The target is 2-amino-4-hydroxy-6-hydroxymethyldihydropteridine pyrophosphokinase from the Bacteroidota/Chlorobiota group.

Target sequence: MRVFLGFGSNKGNRLSYLNRACKLIDECDEIEILKCSSVYETEPWGFSNQNMFLNAIAEAETSLEPGVLLKKLKSIEKALERSANVKWAEREIDIDLLFYGDQIIESEGLSIPHKQIENRNFVLIPLVELEPEFMHPVIKRTVHELLKISPDKLKVHKTEHKLY

Starting nanobody, numbered sequentially: AVQLQASGGGFVQPGGSLRLSCAASGFYVYFRSMGWFRQAPGKEREFVSYIERYSGSTYYADSVKGRFTISRDNSKNTVYLQMNSLRAEDTATYYCAKLKKDSTSIPGIEVDYWGQGTQVTVSS

A model of the two together, with the target as the first chain:
Amino acid sequence: MRVFLGFGSNKGNRLSYLNRACKLIDECDEIEILKCSSVYETEPWGFSNQNMFLNAIAEAETSLEPGVLLKKLKSIEKALERSANVKWAEREIDIDLLFYGDQIIESEGLSIPHKQIENRNFVLIPLVELEPEFMHPVIKRTVHELLKISPDKLKVHKTEHKLY
Amino acid sequence: AVQLQASGGGFVQPGGSLRLSCAASGFYVYFRSMGWFRQAPGKEREFVSYIERYSGSTYYADSVKGRFTISRDNSKNTVYLQMNSLRAEDTATYYCAKLKKDSTSIPGIEVDYWGQGTQVTVSS
């Protein structure tokens, strides 16, 4: 199953956290990384007094079911010493399951597609880099089309850095 | 969808050179070990060379060491095989391959995906 995984870090050695997350995911036998986006520097969503984020997206293939995959991703977050669970706060690493093929899943602790993708340029811009024609299964628009109509005003800057 | 397009084959005299190209789509070649294999008529497909994911470390069959060089261009998502000092016994169909994730750490090289072949013919 094709999946898209979002990474974010705004605390400590942000690039090192992204690279370590990518490496730990790649070490899972059930997950194959196919592509990674460039690393982007972005303003924090919500409160503007936080540090800038580094964000990137991995395109991968997996045999894991969505719930098992999410649990694996959350265990990797913990292994990378995630700080206290405070929304809008600074984070060493945040790993999100953005899409799981064309599936639509809404259950306790699992929301696929991830909410707010169409409103977040730090998600849309890397997605367009990887797969501009990928169709959002709920909205029925490609990520390229979603970026064109995105209401997001936050600045997103492509860096020279690569994941891996 | 994964695709591998091999090209650059042709006719060459003994001692000559050719460069094969393998353009990949559906994945970035940086993330997977990539290999070249060849098959002469009536023979089994045999390993020629591979380049290891990430590190780019290179490995060669004994029959081609010192004559062939595998390389990778991440910006073009392409793997190359430079073939120098070609011999008649190098005549074969050459295949680019995406290797299985675990291939580089165990005996035996396992292929995940085969590309289309390109013919190399070495004759006077």
């Amino acid at each position: 199953m094709r999946v898209f995984l979002g990474f974010g870090s705004n605390k400590g050695n942000r690039l090192s956290y992204l690279n370590r997350a990518c490496k730990l995911i790649d070490e899972c036998d059930e997950i194959e990384i196919l592509k990674c986006s460039s690393v982007y520097e972005t303003e924090p969503w919500g409160f503007s007094n936080q540090n800038m984020f580094l964000n990137a997206i991995a395109e991968a293939e997996t045999s894991l079911e969505p719930g098992v995959l999410l649990k694996k991703l959350k265990s990797i977050e913990k292994a990378l010493e995630r700080s206290a669970n405070v929304k809008w706060a600074e984070r060493e690493i945040d790993i999100d399951l953005l899409f799981y093929g064309d599936q639509i899943i809404e259950s306790e602790g699992l929301s696929i597609p991830h909410k707010q993708i169409e409103n977040r340029n730090f998600v849309l811009i890397p997605l367009v880099e990887l797969e501009p024609e990928f169709m959002h299964p709920v909205i029925k628009r490609t990520v390229h089309e979603l970026l064109k109509i995105s209401p997001d005003k936050l600045k997103v800057h492509k860096t020279e850095h690569k994941l891996y | 969808a994964v695709q591998l397009q091999a090209s650059g084959g042709g006719f060459v005299q003994p001692g000559g050179s050719l460069r094969l190209s393998c353009a990949a789509s559906g994945f970035y070649v940086y993330f997977r070990s990539m290999g070249w294999f060849r098959q002469a008529p009536g023979k089994e497909r045999e390993f020629v060379s591979y380049i290891e994911r990430y590190s780019g470390s290179t490995y060669y069959a004994d029959s081609v060491k010192g004559r062939f060089t595998i390389s990778r261009d991440n910006s073009k998502n392409t793997v190359y095989l430079q073939m120098n000092s070609l011999r008649a016994e190098d005549t074969a169909t050459y295949y680019c391959a995406k290797l299985k994730k675990d291939s580089t750490s165990i005996p035996g090289i396992e292929v995940d995906y085969w590309g289309q072949g390109t013919q190399v013919t070495v004759s006077s």

Every structure and outcome here is a computer prediction, with nothing measured in a lab.

What happens with tyrosine in place of the binder's Phe27 and lysine in place of Tyr28, CDR1 residues that rest on target Leu34 and Lys35, respectively? Predicted binding is far weaker, and no reliable pose emerges. The new lysine may repel target Lys35, though either edit could be responsible.

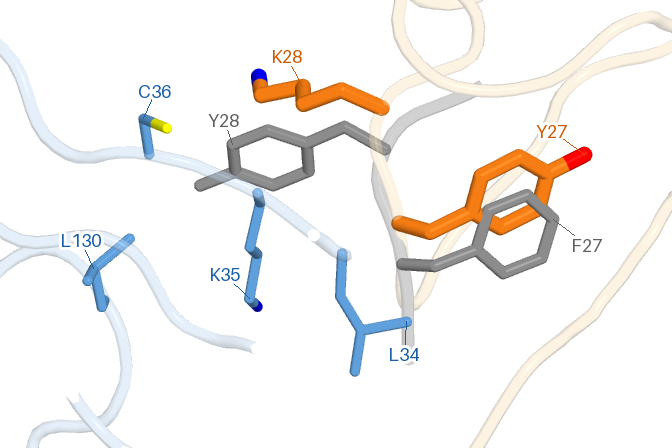
Tyrosine in place of Phe27 and lysine in place of Tyr28 near target Leu34 and Lys35, with old side chains gray, new ones orange and target residues blue. Each close-up shows one of several predicted models, with close polar atoms joined by dashes; the text follows the consensus of the predictions, so the two can differ.

How about leucine in place of Tyr30, which touches target Tyr164, and isoleucine in place of Arg53, which salt-bridges from CDR2 to target Asp26? The pair is expected to hurt badly. The binder's placement becomes uncertain, perhaps because an aromatic contact and a charge pair are lost together.

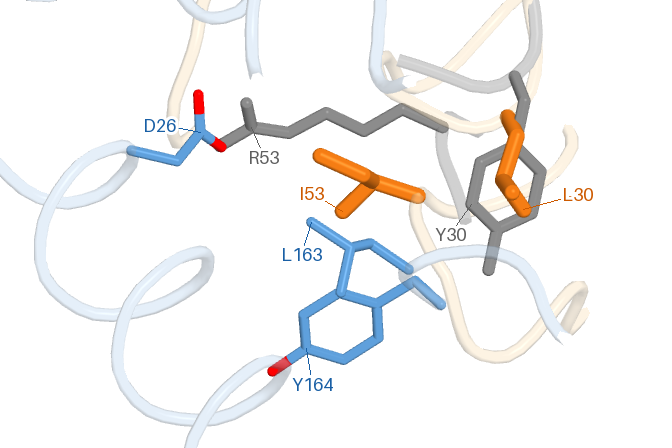
Leucine in place of Tyr30 and isoleucine in place of Arg53, with target Asp26 and Tyr164.

What of arginine in place of Phe31, nestled among target Ile33, Lys35, Cys36 and Tyr164, with lysine in place of Arg32, which pairs with target Glu32? This mutant is predicted to be very damaging, leaving no trustworthy complex. The largely nonpolar site around Phe31 probably suits a charge poorly.

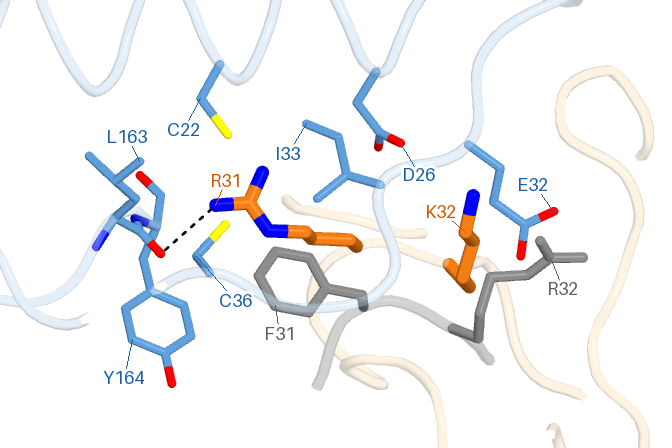
Arginine in place of Phe31 and lysine in place of Arg32, with target Glu32, Ile33 and Tyr164.

What does glutamine in place of Gly26 do alongside tryptophan in place of Lys101? The glycine grazes target Leu34 and Lys35, while the CDR3 lysine hydrogen-bonds to the target backbone at Asp26, Cys28 and Ile31. Predicted binding is much weaker, with no dependable pose. Tryptophan likely cannot mimic an ammonium group held among backbone carbonyls.

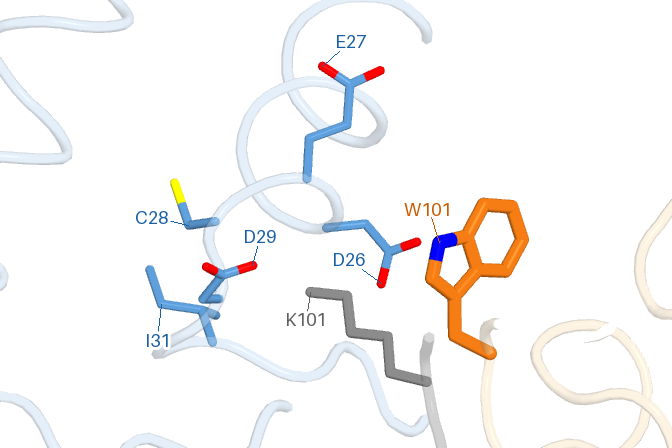
Tryptophan in place of Lys101, by target Asp26, Cys28 and Ile31.

And tryptophan in place of Tyr30, against target Tyr164, with leucine in place of Lys98, which salt-bridges to target Glu32? Together they are expected to hurt greatly, and the pose is unresolved. Leucine removes a charge that may offset repulsion between binder Asp112 and target Glu32.

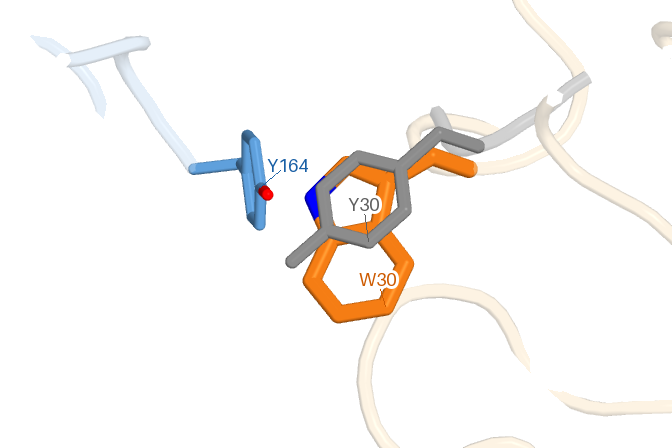
Tryptophan in place of Tyr30, beside target Tyr164.

What follows from glutamate in place of Tyr28 and phenylalanine in place of Tyr30, whose rings meet target Lys35 and Tyr164, respectively? Predicted binding is far weaker, so the starting design remains the incumbent. Without a credible pose, contacts cannot explain why.

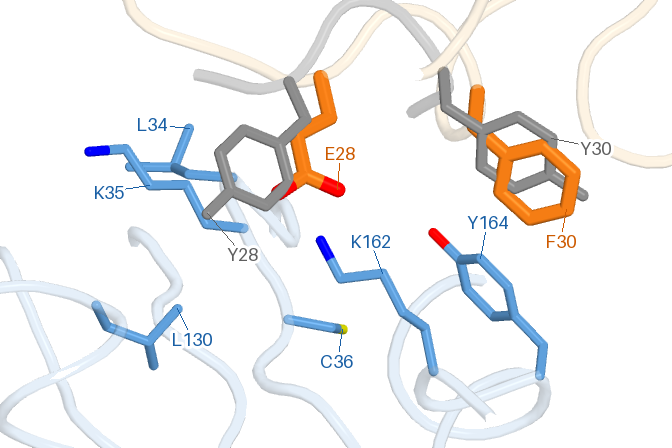
Glutamate in place of Tyr28 and phenylalanine in place of Tyr30, near target Lys35 and Tyr164.

How about glutamine in place of Tyr28, which leans on target Lys35 and bonds backbone to backbone with Leu34, plus glycine in place of Ser105, a CDR3 residue without lasting target contact? The mutant is predicted to be advantageous and becomes the incumbent. Gln28 keeps the old contacts, reaches target Tyr164 and hydrogen-bonds to the backbone of target Cys36, while binder Arg32 gains a salt bridge to target Asp26. Gly105 stays out of contact, so the new amide is the likelier cause, though it is not tested alone.

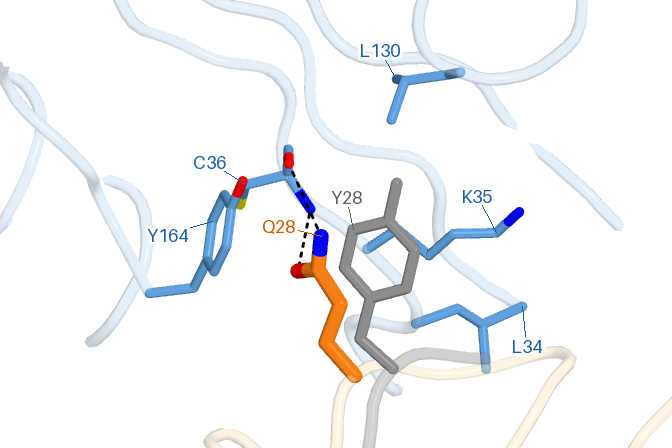
Glutamine in place of Tyr28, with target Leu34, Lys35, Cys36 and Tyr164.

What about glutamate in place of Ser55 in CDR2 and aspartate in place of Pro107 in CDR3, where neither old residue steadily touches the target? Predicted binding is stronger, and both edits join the incumbent. Glu55 forms a salt bridge with target Lys23, a plausible source of the gain, although Asp107, still out of contact, could act indirectly.

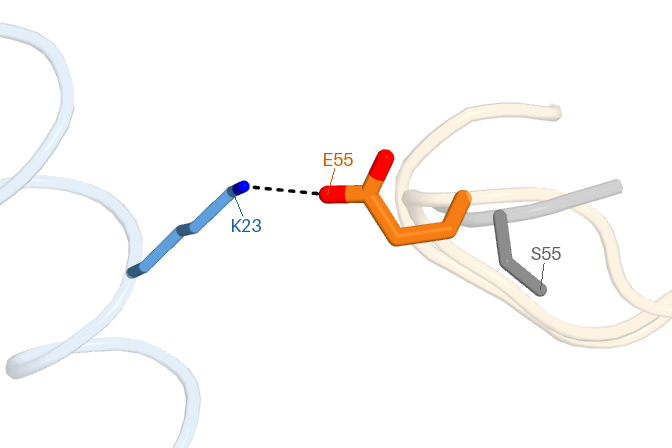
Glutamate in place of Ser55, beside target Lys23.

What happens with leucine in place of Phe31, now seated against target Cys22, Ile33, Cys36 and Tyr164, and aspartate in place of Glu55, the partner of target Lys23? This is predicted to be highly damaging. Leu31 meets only target Lys35 and Cys36, and Asp55 loses the salt bridge. Both side chains seem to lack the reach of their predecessors.

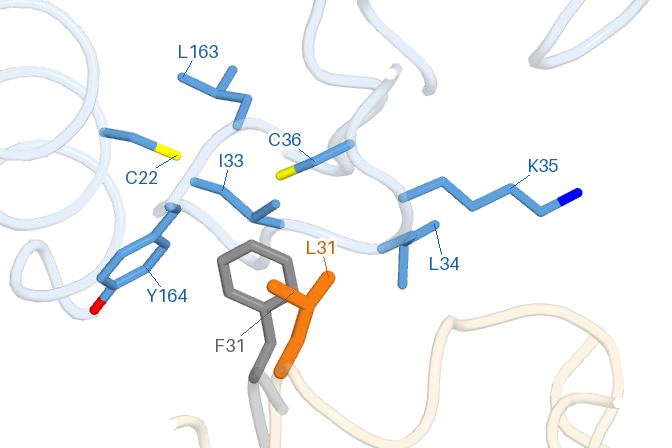
Leucine in place of Phe31, among target Cys22, Ile33, Lys35, Cys36 and Tyr164.

And leucine in place of Gln28, bonded to the backbone of target Cys36, with methionine in place of Tyr54, which touches target Lys23 and hydrogen-bonds to Asp26? The edits are expected to hurt severely, and no convincing pose remains. Neither new side chain can donate a hydrogen bond, which may be why.

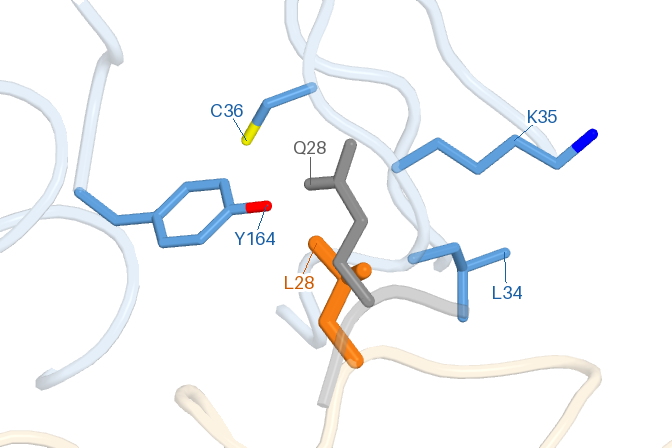
Leucine in place of Gln28, near target Cys36 and Tyr164.

What of threonine in place of Gln28 and aspartate in place of Glu55, the partners of target Cys36 and Lys23, respectively? Predicted binding is much weaker. Thr28 hydrogen-bonds to the backbone of target Leu34 and still touches Tyr164, but the Cys36 bond and Lys23 bridge vanish, probably because both side chains are shorter.

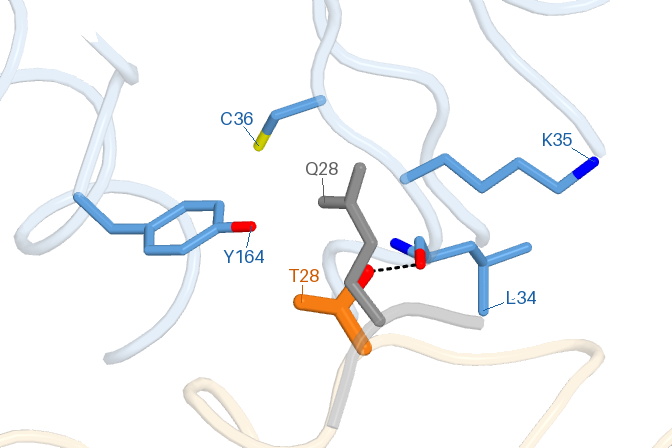
Threonine in place of Gln28, with target Leu34, Cys36 and Tyr164.

How does the binder fare with glutamate in place of Gln28, bonded to target Cys36, and phenylalanine in place of Tyr30, against target Tyr164? The combination is predicted to be very damaging, with no reliable placement. Glutamate has glutamine's shape but lacks the amide hydrogens that a backbone carbonyl would need, a possible explanation. The lost tyrosine hydroxyl may also matter.

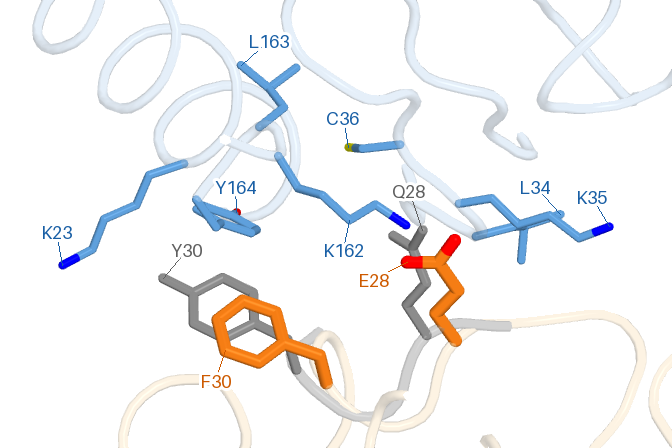
Glutamate in place of Gln28 and phenylalanine in place of Tyr30, near target Cys36 and Tyr164.

What about leucine in place of Gly26, which skims target Leu34 and Lys35, and tyrosine in place of Phe31, whose contacts include target Cys22? Predicted binding is weaker, though the drop is less severe. Leu26 still makes only glancing contact, while Tyr31 loses Cys22 and hydrogen-bonds to the backbone of target Leu163. Accommodating the hydroxyl may displace the ring.

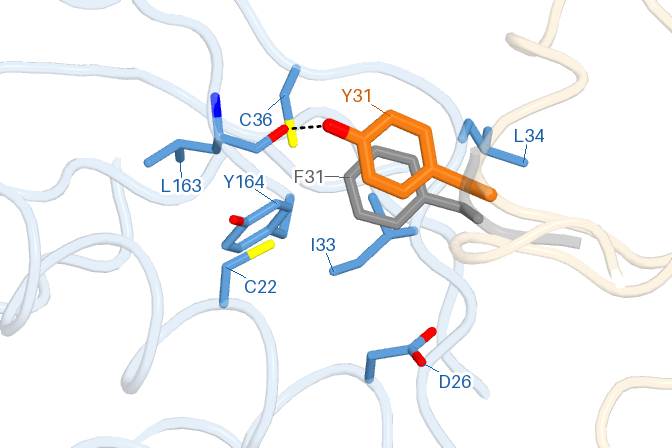
Tyrosine in place of Phe31, with target Cys22, Leu163 and Tyr164.

And isoleucine in place of Phe31, between target Cys22, Ile33, Cys36 and Tyr164, with aspartate in place of Glu55, opposite target Lys23? This mutant is expected to hurt greatly. Ile31 touches only target Ile33 and Lys35, the bridge disappears, and binder Gln28 and Tyr30 let go of target Tyr164. The phenyl ring may help position its neighbors.

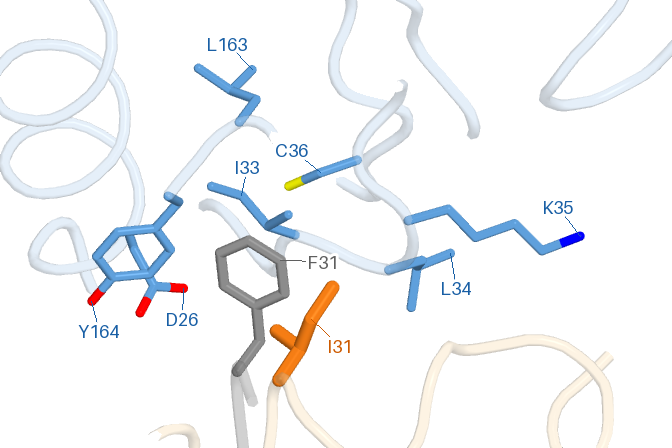
Isoleucine in place of Phe31, by target Ile33, Lys35 and Tyr164.

How about glutamate in place of Gln28, which hydrogen-bonds to target Cys36, and threonine in place of Glu55, which pairs with target Lys23? Predicted binding is far weaker, and the binder finds no clear position. Losing both the amide donor and the charge facing Lys23 could account for it.

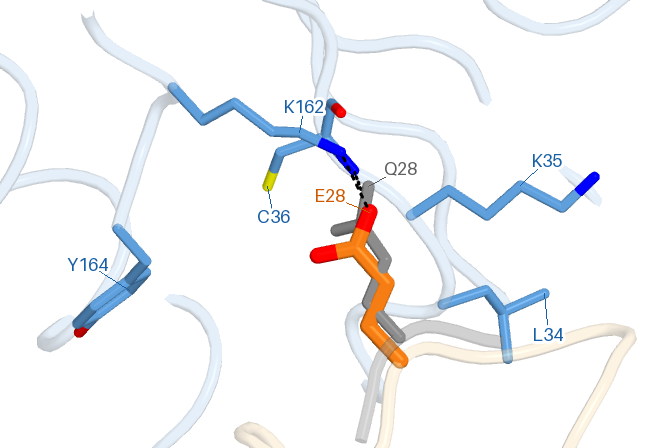
Glutamate in place of Gln28, with target Lys35, Cys36 and Tyr164.

What comes of tyrosine in place of Gly26, scarcely touching target Leu34 and Lys35, and valine in place of Glu52, a CDR2 residue with no stable target contact? They are expected to help, and both enter the incumbent. Tyr26 lies against target Leu34 and Glu61 and hydrogen-bonds to the latter, while binder Phe31 adds contact with target Lys35. The phenol ring appears to extend the interface, though Val52 might contribute without touching the target.

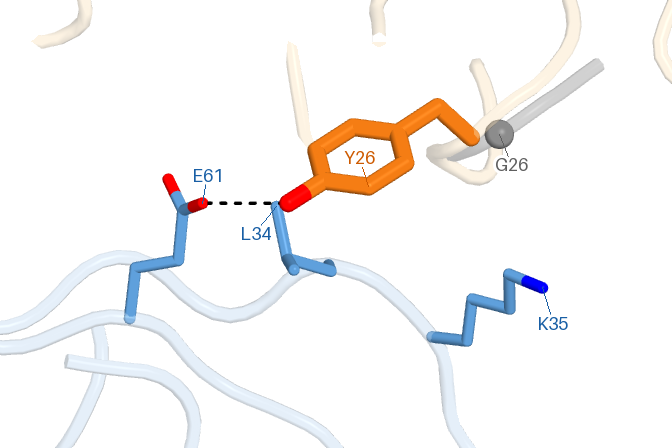
Tyrosine in place of Gly26, with target Leu34, Lys35 and Glu61.

What about phenylalanine in place of Tyr26, bonded to target Glu61, and isoleucine in place of Phe31, whose contacts span target Cys22 to Tyr164? The pair is predicted to be highly damaging. Phe26 loses Glu61 and merely brushes the target, and Ile31 keeps only target Ile33 and Lys35. The missing hydroxyl may matter, but Ile31 also features in an earlier large drop.

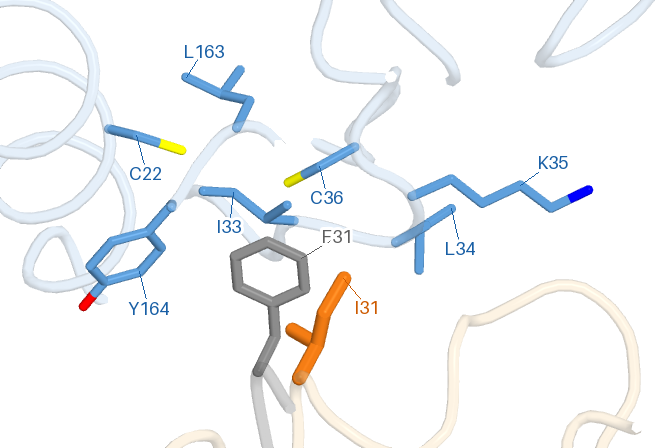
Isoleucine in place of Phe31, with target Cys22, Ile33, Lys35 and Tyr164.

And glutamate in place of Phe27, resting on target Leu34, with valine in place of Phe31, lodged by target Ile33, Cys36 and Tyr164? Predicted binding is much weaker. The pose moves: Glu27 salt-bridges to target Lys162, Val31 holds no lasting contact, and binder Tyr26 leaves target Leu34 and Glu61. Removing both rings probably frees CDR1 to settle elsewhere.

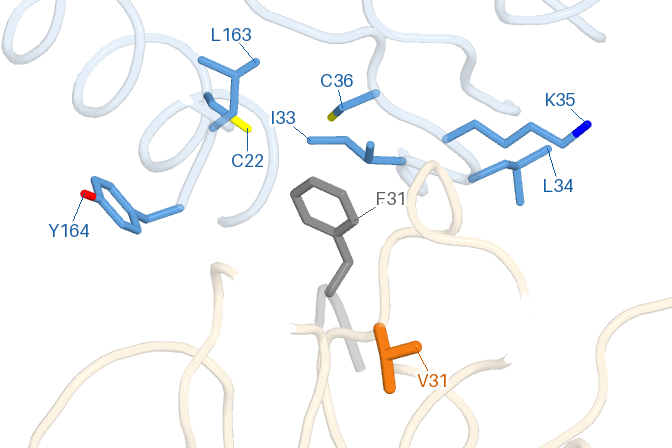
Valine in place of Phe31, with target Ile33, Cys36 and Tyr164.

The best design overall carries Tyr26, Gln28, Val52, Glu55, Gly105 and Asp107, and its predicted binding is far stronger than the starting nanobody's.

Final sequence: AVQLQASGGGFVQPGGSLRLSCAASYFQVYFRSMGWFRQAPGKEREFVSYIVRYEGSTYYADSVKGRFTISRDNSKNTVYLQMNSLRAEDTATYYCAKLKKDSTGIDGIEVDYWGQGTQVTVSS

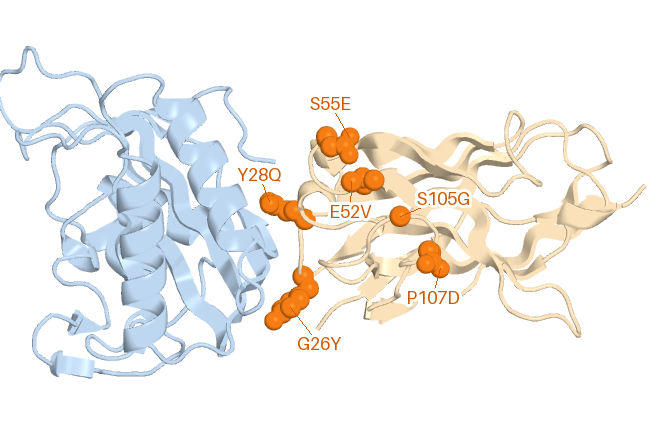
The final complex, with the target pale blue, the binder pale orange and side chains that differ from the start as orange spheres.

Because the edits come in pairs, each position's role is an inference. The predictions favor a CDR1 rich in aromatic rings: phenylalanine at 31 among target Cys22, Ile33, Cys36 and Tyr164, supported by binder Phe27 and Tyr30. They also favor glutamine at 28, able to reach the backbone of target Cys36, and tyrosine at 26, bonding to target Glu61.

Around target Asp26 and Glu32, they favor positive charges and hydrogen-bond donors, supplied by binder Arg32, Arg53, Tyr54, Lys98 and Lys101. At binder position 55, glutamate looks preferable to shorter residues, although its bridge to target Lys23 is not among the final model's contacts. What they disfavor is replacing Phe31, even with another nonpolar residue, putting a charged, aliphatic or short side chain at 28, and removing the basic residues that face the target's acidic patch.